# Side-chain replacements in a minibinder against a DUF2383 protein

The target is a DUF2383 domain-containing protein from Gammaproteobacteria.

Target sequence: MSETACFLHDLIQISRDGTEFYEEAARTVSDKKLSRVFTDMAKAKTTLADNLLVELKPGTKPGAKSIDLVSDVVQTYAGIGRGFKAVNSAHITAMEQSETQIQGSLQKVVMDRDNSFVIRVLAKQYVHTAENLKAELRSRKRSLA

Starting binder: MDELYEEFLKLAKSVLLVINHSSSSEASELNKQVKILKKKLSDEEFDKLFDKVFSYVVEYLEERERQ

In silico complex, binder last:
Amino acid sequence: MSETACFLHDLIQISRDGTEFYEEAARTVSDKKLSRVFTDMAKAKTTLADNLLVELKPGTKPGAKSIDLVSDVVQTYAGIGRGFKAVNSAHITAMEQSETQIQGSLQKVVMDRDNSFVIRVLAKQYVHTAENLKAELRSRKRSLA
Amino acid sequence: MDELYEEFLKLAKSVLLVINHSSSSEASELNKQVKILKKKLSDEEFDKLFDKVFSYVVEYLEERERQ
Repeated sequence: MSETACFLHDLIQISRDGTEFYEEAARTVSDKKLSRVFTDMAKAKTTLADNLLVELKPGTKPGAKSIDLVSDVVQTYAGIGRGFKAVNSAHITAMEQSETQIQGSLQKVVMDRDNSFVIRVLAKQYVHTAENLKAELRSRKRSLA
Repeated sequence: MDELYEEFLKLAKSVLLVINHSSSSEASELNKQVKILKKKLSDEEFDKLFDKVFSYVVEYLEERERQ
């Protein structure tokens, strides 16, 4: 199996899109515990984007290819929509599924010895943090049922 | 003996700094340290060291959050 390359530009874009999405969700949702989880999701994504940007050297060009992950994540956020006043379990499930997709791509980055060690560390840290936040989403989903 | 422990601690400190900072200087220092270690260690030895260092740093950060 050839490994799917995740380009820094695409990962930075996905992370920034996620930051914007979860910041809006955090501001809008009335459940304070869920708002905190969304805030922490946005923080994790901002941290990843900022740290990956440090690794993006001048003169480094993004690949000419588009990755399916970017398209899938954008479609998931669009499908959940805006105005999170009445977040339901289907919304949380879609968020969990999106994070699972992103984690899968980042896990490939972690395992690829051809990536720089800094990038592997940053990806591994995000995967660890995101798994904890997914568990919190799951817990809050039960409260909505 | 103590040299292996010192290398572990040095790498752990560098990883911790990269995780906590958004600065290019910390990333560059970690990359330099890793290049030196990869000249001394096999890929397998380095991967084992990486896993141990990461686990240590994560446990340290989680301990801070509990306080």

All structures and binding outcomes here are computed predictions, not measurements.

## I19M, S23D, V34K, F46Y

This candidate is expected to reduce affinity sharply, so the starting design remains the baseline. Binder I19 rests on target V121 and Q125, while binder V34 and F46 cover target F117. The candidate cannot be placed reliably, but a new charge and hydroxyl beside that nonpolar ring are plausible liabilities.

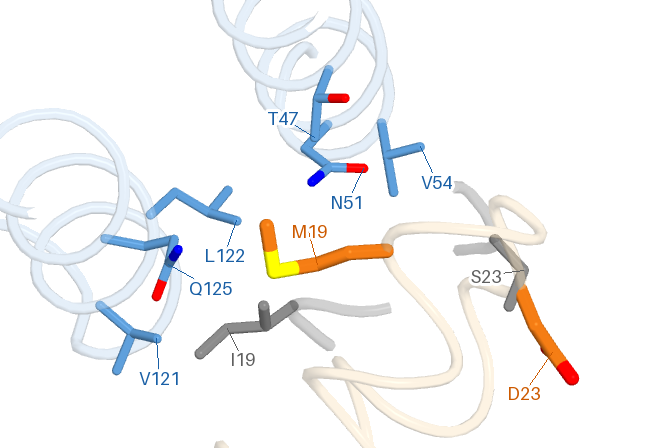
I19M and S23D overlaid on the baseline pose, with old side chains gray, new ones orange, and target residues including V54, V121 and Q125 blue. In every panel, a dashed line is a polar contact in that particular model; the text goes by what most predictions agree on, which may be fewer bonds.

## L30F, V34T, D51Q, V58F

A large drop in affinity is expected. Binder L30 and V34 originally meet target F117, and binder V58 meets target H128. No dependable binding arrangement emerges; the larger rings may crowd these contacts, while threonine adds polarity to a hydrophobic patch.

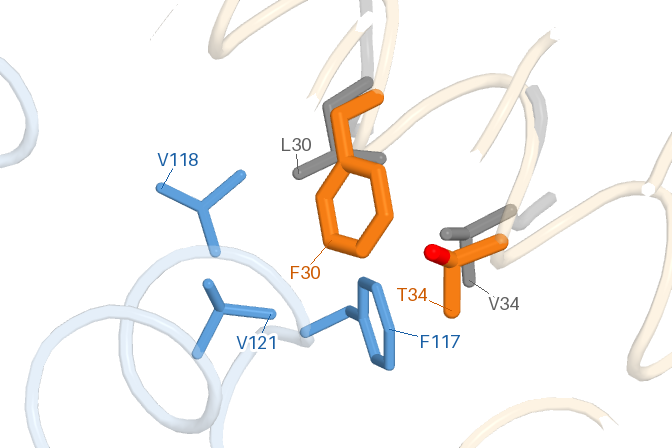
L30F and V34T overlaid on the baseline pose beside target F117, V118 and V121.

## S23M, L30W, K38W, L61N

These replacements are expected to reduce affinity greatly. Removing binder K38 could relieve repulsion from target R120, yet no benefit shows in this combination. Tryptophan may be too bulky where binder L30 meets target F117 and V118, though the new contacts are uncertain.

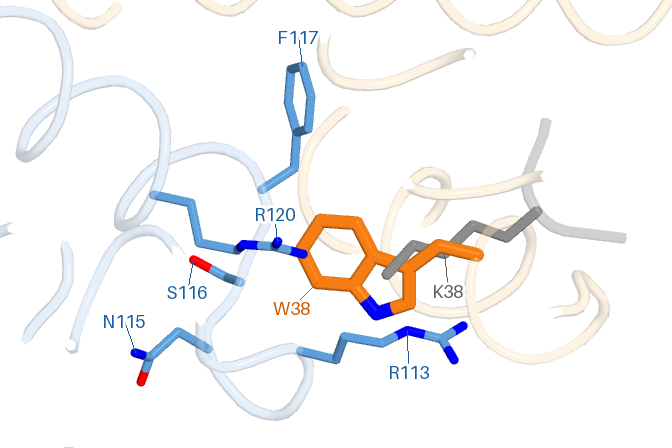
K38W with target R113, F117 and R120.

## S23N, D47L, F54Y, E62K

Predicted affinity falls steeply. In the baseline, binder D47 forms salt bridges with target R113 and R120, binder E62 hydrogen-bonds to target H128, and binder F54 lies against target K124 and Q125. The new geometry is unresolved, but giving up two acids along this basic surface probably hurts.

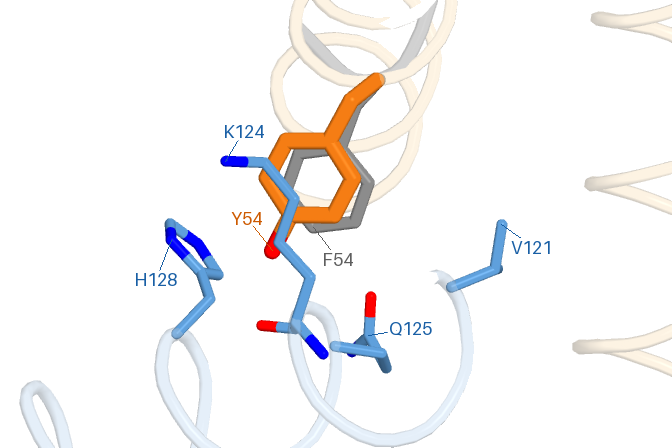
F54Y superimposed on the baseline pose near target K124, Q125 and H128.

## V18P, A27I, N31Q, E62Q

The expected result is much weaker binding. Binder V18 contacts target L122, and binder A27 sits against target V118. With no trustworthy placement, the explanation is tentative: proline may distort the first helix, and isoleucine may overfill the alanine's space.

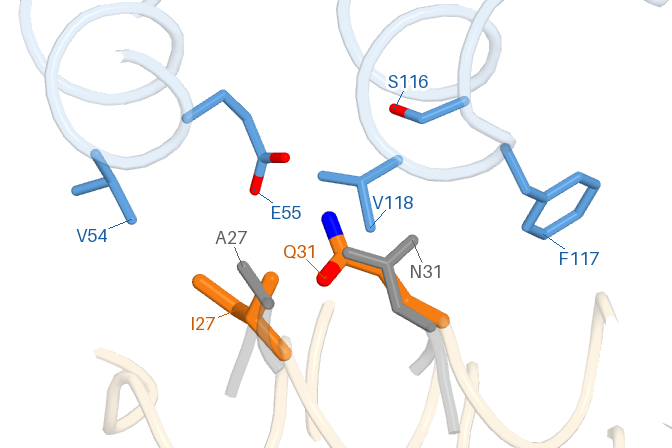
N31Q and A27I overlaid on the baseline pose near target E55, F117 and V118.

## S23W, A27F, N31M, F50W

Together, these are expected to reduce affinity substantially. Binder F50 nestles among target F117, V121 and K124. Enlarging both it and binder A27 could hold the surfaces apart, although the complex is too uncertain to confirm this.

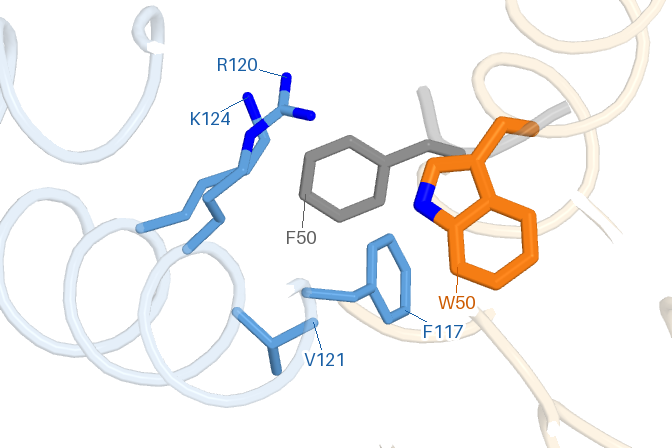
F50W superimposed on the baseline pose among target F117, R120, V121 and K124.

## S23G, L30F, F50L, L61F

Affinity is expected to be far lower, and the binder has no clear placement. Leucine may fail to span target F117, V121 and K124 as binder F50 does. Extra bulk at binder position 30 and a more flexible loop at 23 are competing explanations.

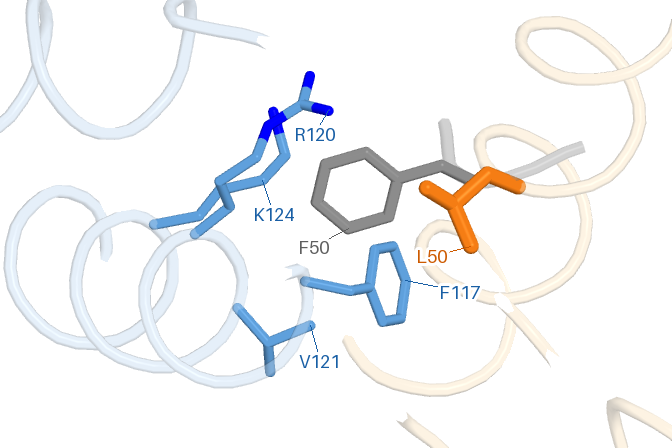
F50L laid onto the baseline pose among target F117, R120, V121 and K124.

## L11I, S24R

This pair is expected to enhance affinity and becomes the baseline. Binder L11 only grazes target F117, whereas I11 settles against it. Binder S24 hardly reaches target V54, but R24 lies against it and hydrogen-bonds to the backbone of target L53, V54 and L56. A target helix ends here, and arginine's long reach and multiple donors suit the carbonyls typically exposed at such an end.

Elsewhere, binder N31 gains a hydrogen bond to target E55, binder V15 reaches target F117, and binder I19 trades target V121 and Q125 for L122. Either replacement could drive the gain.

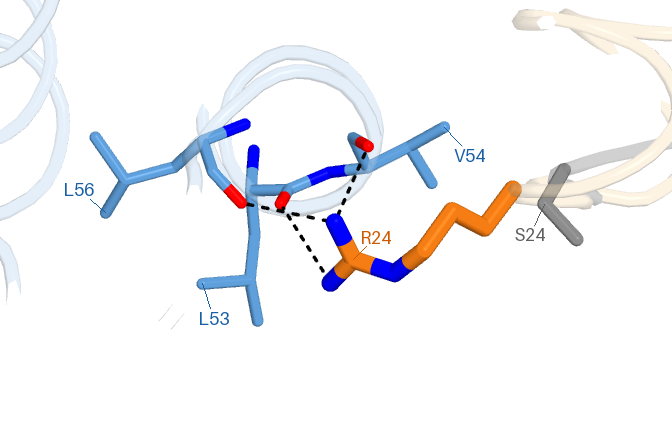
S24R with target L53, V54 and L56.

## S22G, S28E, F46K, V58A

Against the new baseline, this set is expected to reduce affinity severely. Binder F46 and V58 normally contact target F117 and H128, respectively. No reliable complex emerges, perhaps because lysine brings charge to an aromatic contact and alanine shortens the other side chain.

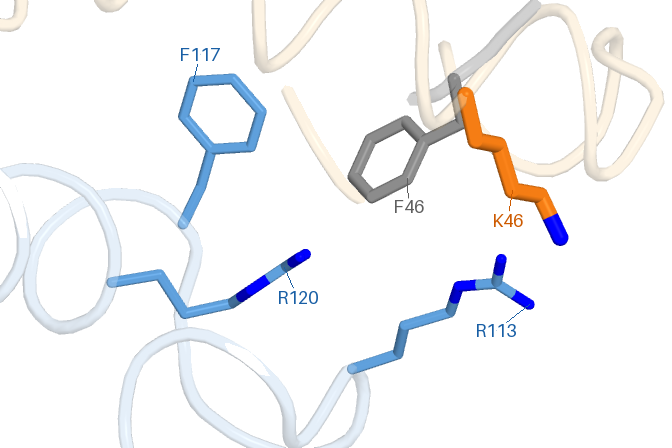
F46K with target R113, F117 and R120.

## F54H, S55A

Enhanced affinity is expected, and both replacements carry forward. Binder F54 leans on target K124, Q125 and H128. H54 keeps the first two contacts and adds hydrogen bonds to both backbones and to the Q125 side chain. A ring that can hydrogen-bond seems suited to this polar patch.

Binder N31 also gains a backbone bond to target V118, while the salt bridge from binder D51 to target K124 disappears. Binder A55 makes no lasting target contact but might stabilize its helix, so histidine cannot take sole credit.

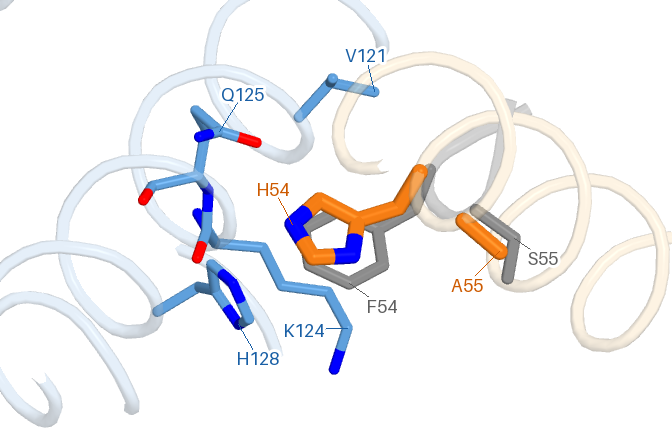
F54H and S55A with target K124, Q125 and H128.

## S23G, N31S, D47I, F50D

This candidate is expected to lose much of the baseline's affinity. Binder N31 now bonds to target E55 and the backbone of F117 and V118, which serine may be too short to reach. D47I removes the partner of target R113, and F50D puts charge where a ring meets target V110, F117 and V121. Each could matter, but the new contacts are unresolved.

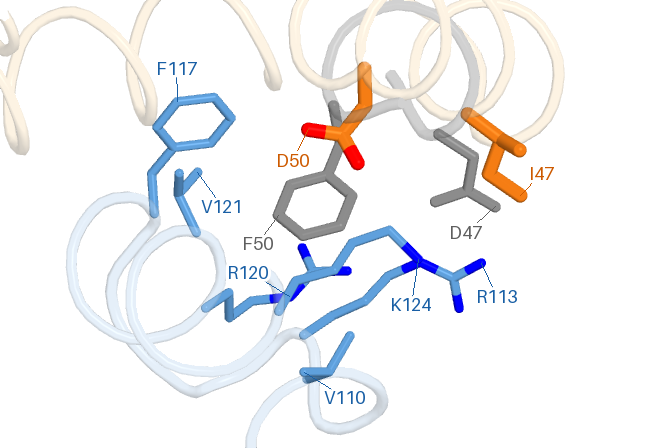
F50D and D47I overlaid on the baseline pose near target V110, R113, F117 and V121.

## S25K, V34A, D43E, E59K

These replacements are expected to enhance affinity and join the baseline. Binder A34 keeps valine's contact with target F117, and binder L30 now meets that ring too, suggesting that a smaller neighbor lets it seat better. Binder E43 only brushes target R113, while binder K25 and K59 make no consistent contact. Binder H54 loses its bond to the target K124 backbone, so the contacts explain the gain only partly.

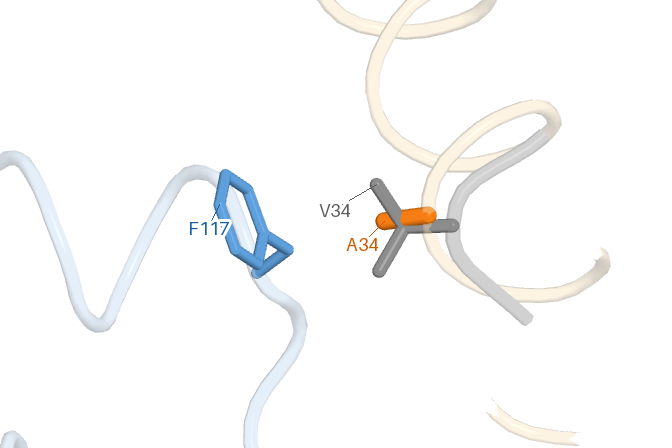
V34A with target F117.

## K38E, F46R

A large reduction in affinity is expected. Binder K38 hydrogen-bonds to the target R113 backbone; E38 instead lies against target F117. Binder R46 scarcely reaches that ring, which F46 covers. The binder shifts, and its R24 loses the bond to the target V54 backbone. Surrounding an aromatic ring with charges probably costs favorable packing.

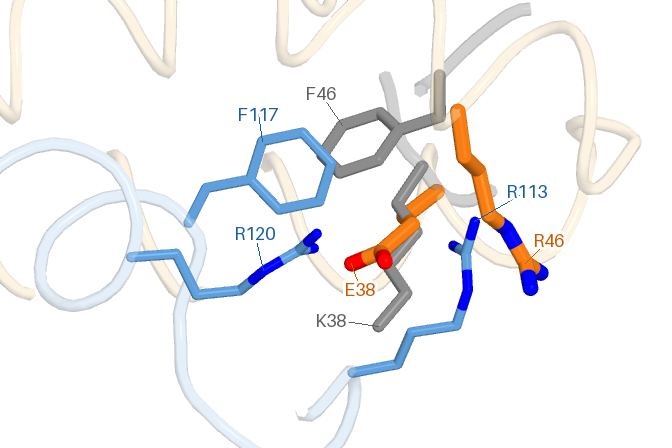
F46R and K38E with target R113, F117 and R120.

## F8M, V15I, L30A, K52R

Predicted affinity rises, making this the new baseline. Binder V15 contacts target V121, while the larger I15 spans F117, V118 and V121. Binder L30 touches target F117 and V118, but A30 only skims V118. Growth on one helix and shrinkage on its neighbor may be complementary.

Binder V18 and I19 also gain contact with target L122, although binder A27 loses its packing against target V118. Binder M8 and R52 have no stable target contacts, and the individual contributions remain unknown.

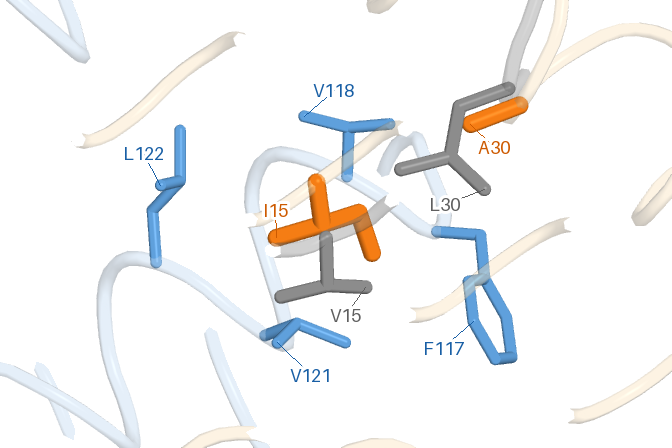
V15I and L30A with target F117, V118, V121 and L122.

## K38Y, F46R, F50Q, E62K

This combination is expected to reduce affinity drastically. Binder F46 and F50, both against target F117, give way to polar residues. Also removed are binder K38, which forms a salt bridge with target D114, and binder E62, which bonds to target H128. These losses may explain why no convincing complex forms.

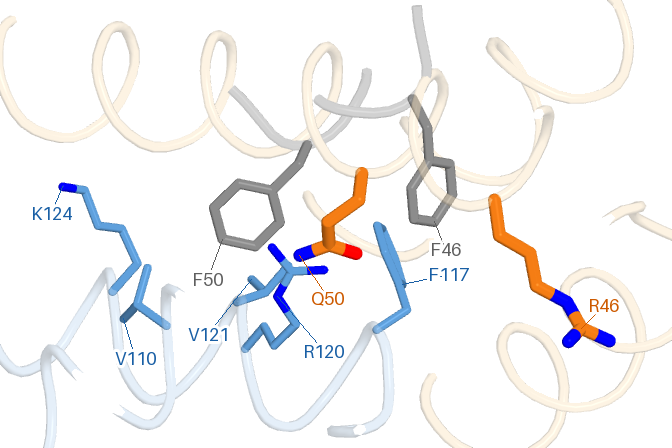
F50Q and F46R with target V110, F117, V121 and K124.

## I15L, A27M, F46L, H54F

Lower affinity is expected, so the baseline stands. Binder L15 loses isoleucine's contact with target F117, and binder L46 only grazes that ring. Restoring binder F54 regains target H128 but sacrifices the hydrogen bonds to Q125. Binder M27 packs more broadly than alanine, against target V54, E55, V118 and L122, yet binder R24 and N31 lose bonds to the target backbone. The added packing apparently cannot offset the losses.

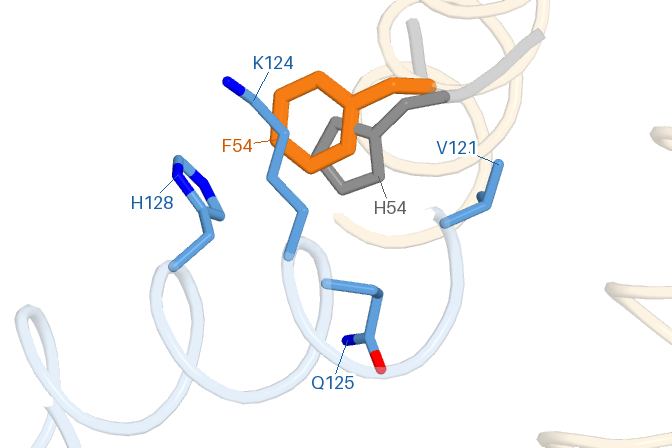
H54F with target V121, K124, Q125 and H128.

## The resulting design

The best design is the F8M, V15I, L30A, K52R candidate, which also inherits L11I, S24R, F54H, S55A, S25K, V34A, D43E and E59K. Its predicted affinity is far above that of the start, and its interface is modelled with confidence.

Final binder: MDELYEEMLKIAKSILLVINHSSRKEASEANKQAKILKKKLSEEEFDKLFDRVHAYVVKYLEERERQ

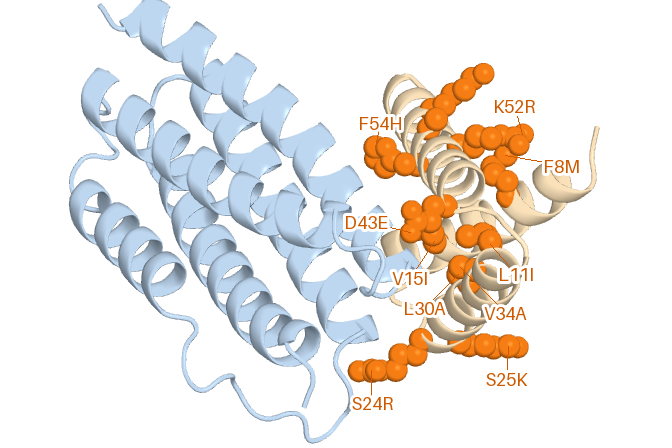
The final complex, with the target pale blue, the binder pale orange and replaced side chains as orange spheres.

## What this target wants from a binder

The predictions favor a hydrophobic cradle around target F117, V118 and V121: isoleucine at binder positions 11 and 15, phenylalanine at 46 and 50, and small side chains at 30 and 34. Binder V18 and I19 extend this surface to target L122.

Around it, they favor well-placed polar groups. Binder R24 bonds to the backbone around target V54, binder N31 to target E55 and the F117–V118 backbone, and binder H54 to target Q125. Binder K38, D47 and E62 pair with target D114, R113 and H128, respectively.

They disfavor charges against target F117, replacing binder F46 or F50, bulk at binder positions 27 and 30, proline within the first helix, and losing the acids at 47 and 62. Because every candidate combines replacements, these preferences are inferred from patterns rather than isolated effects.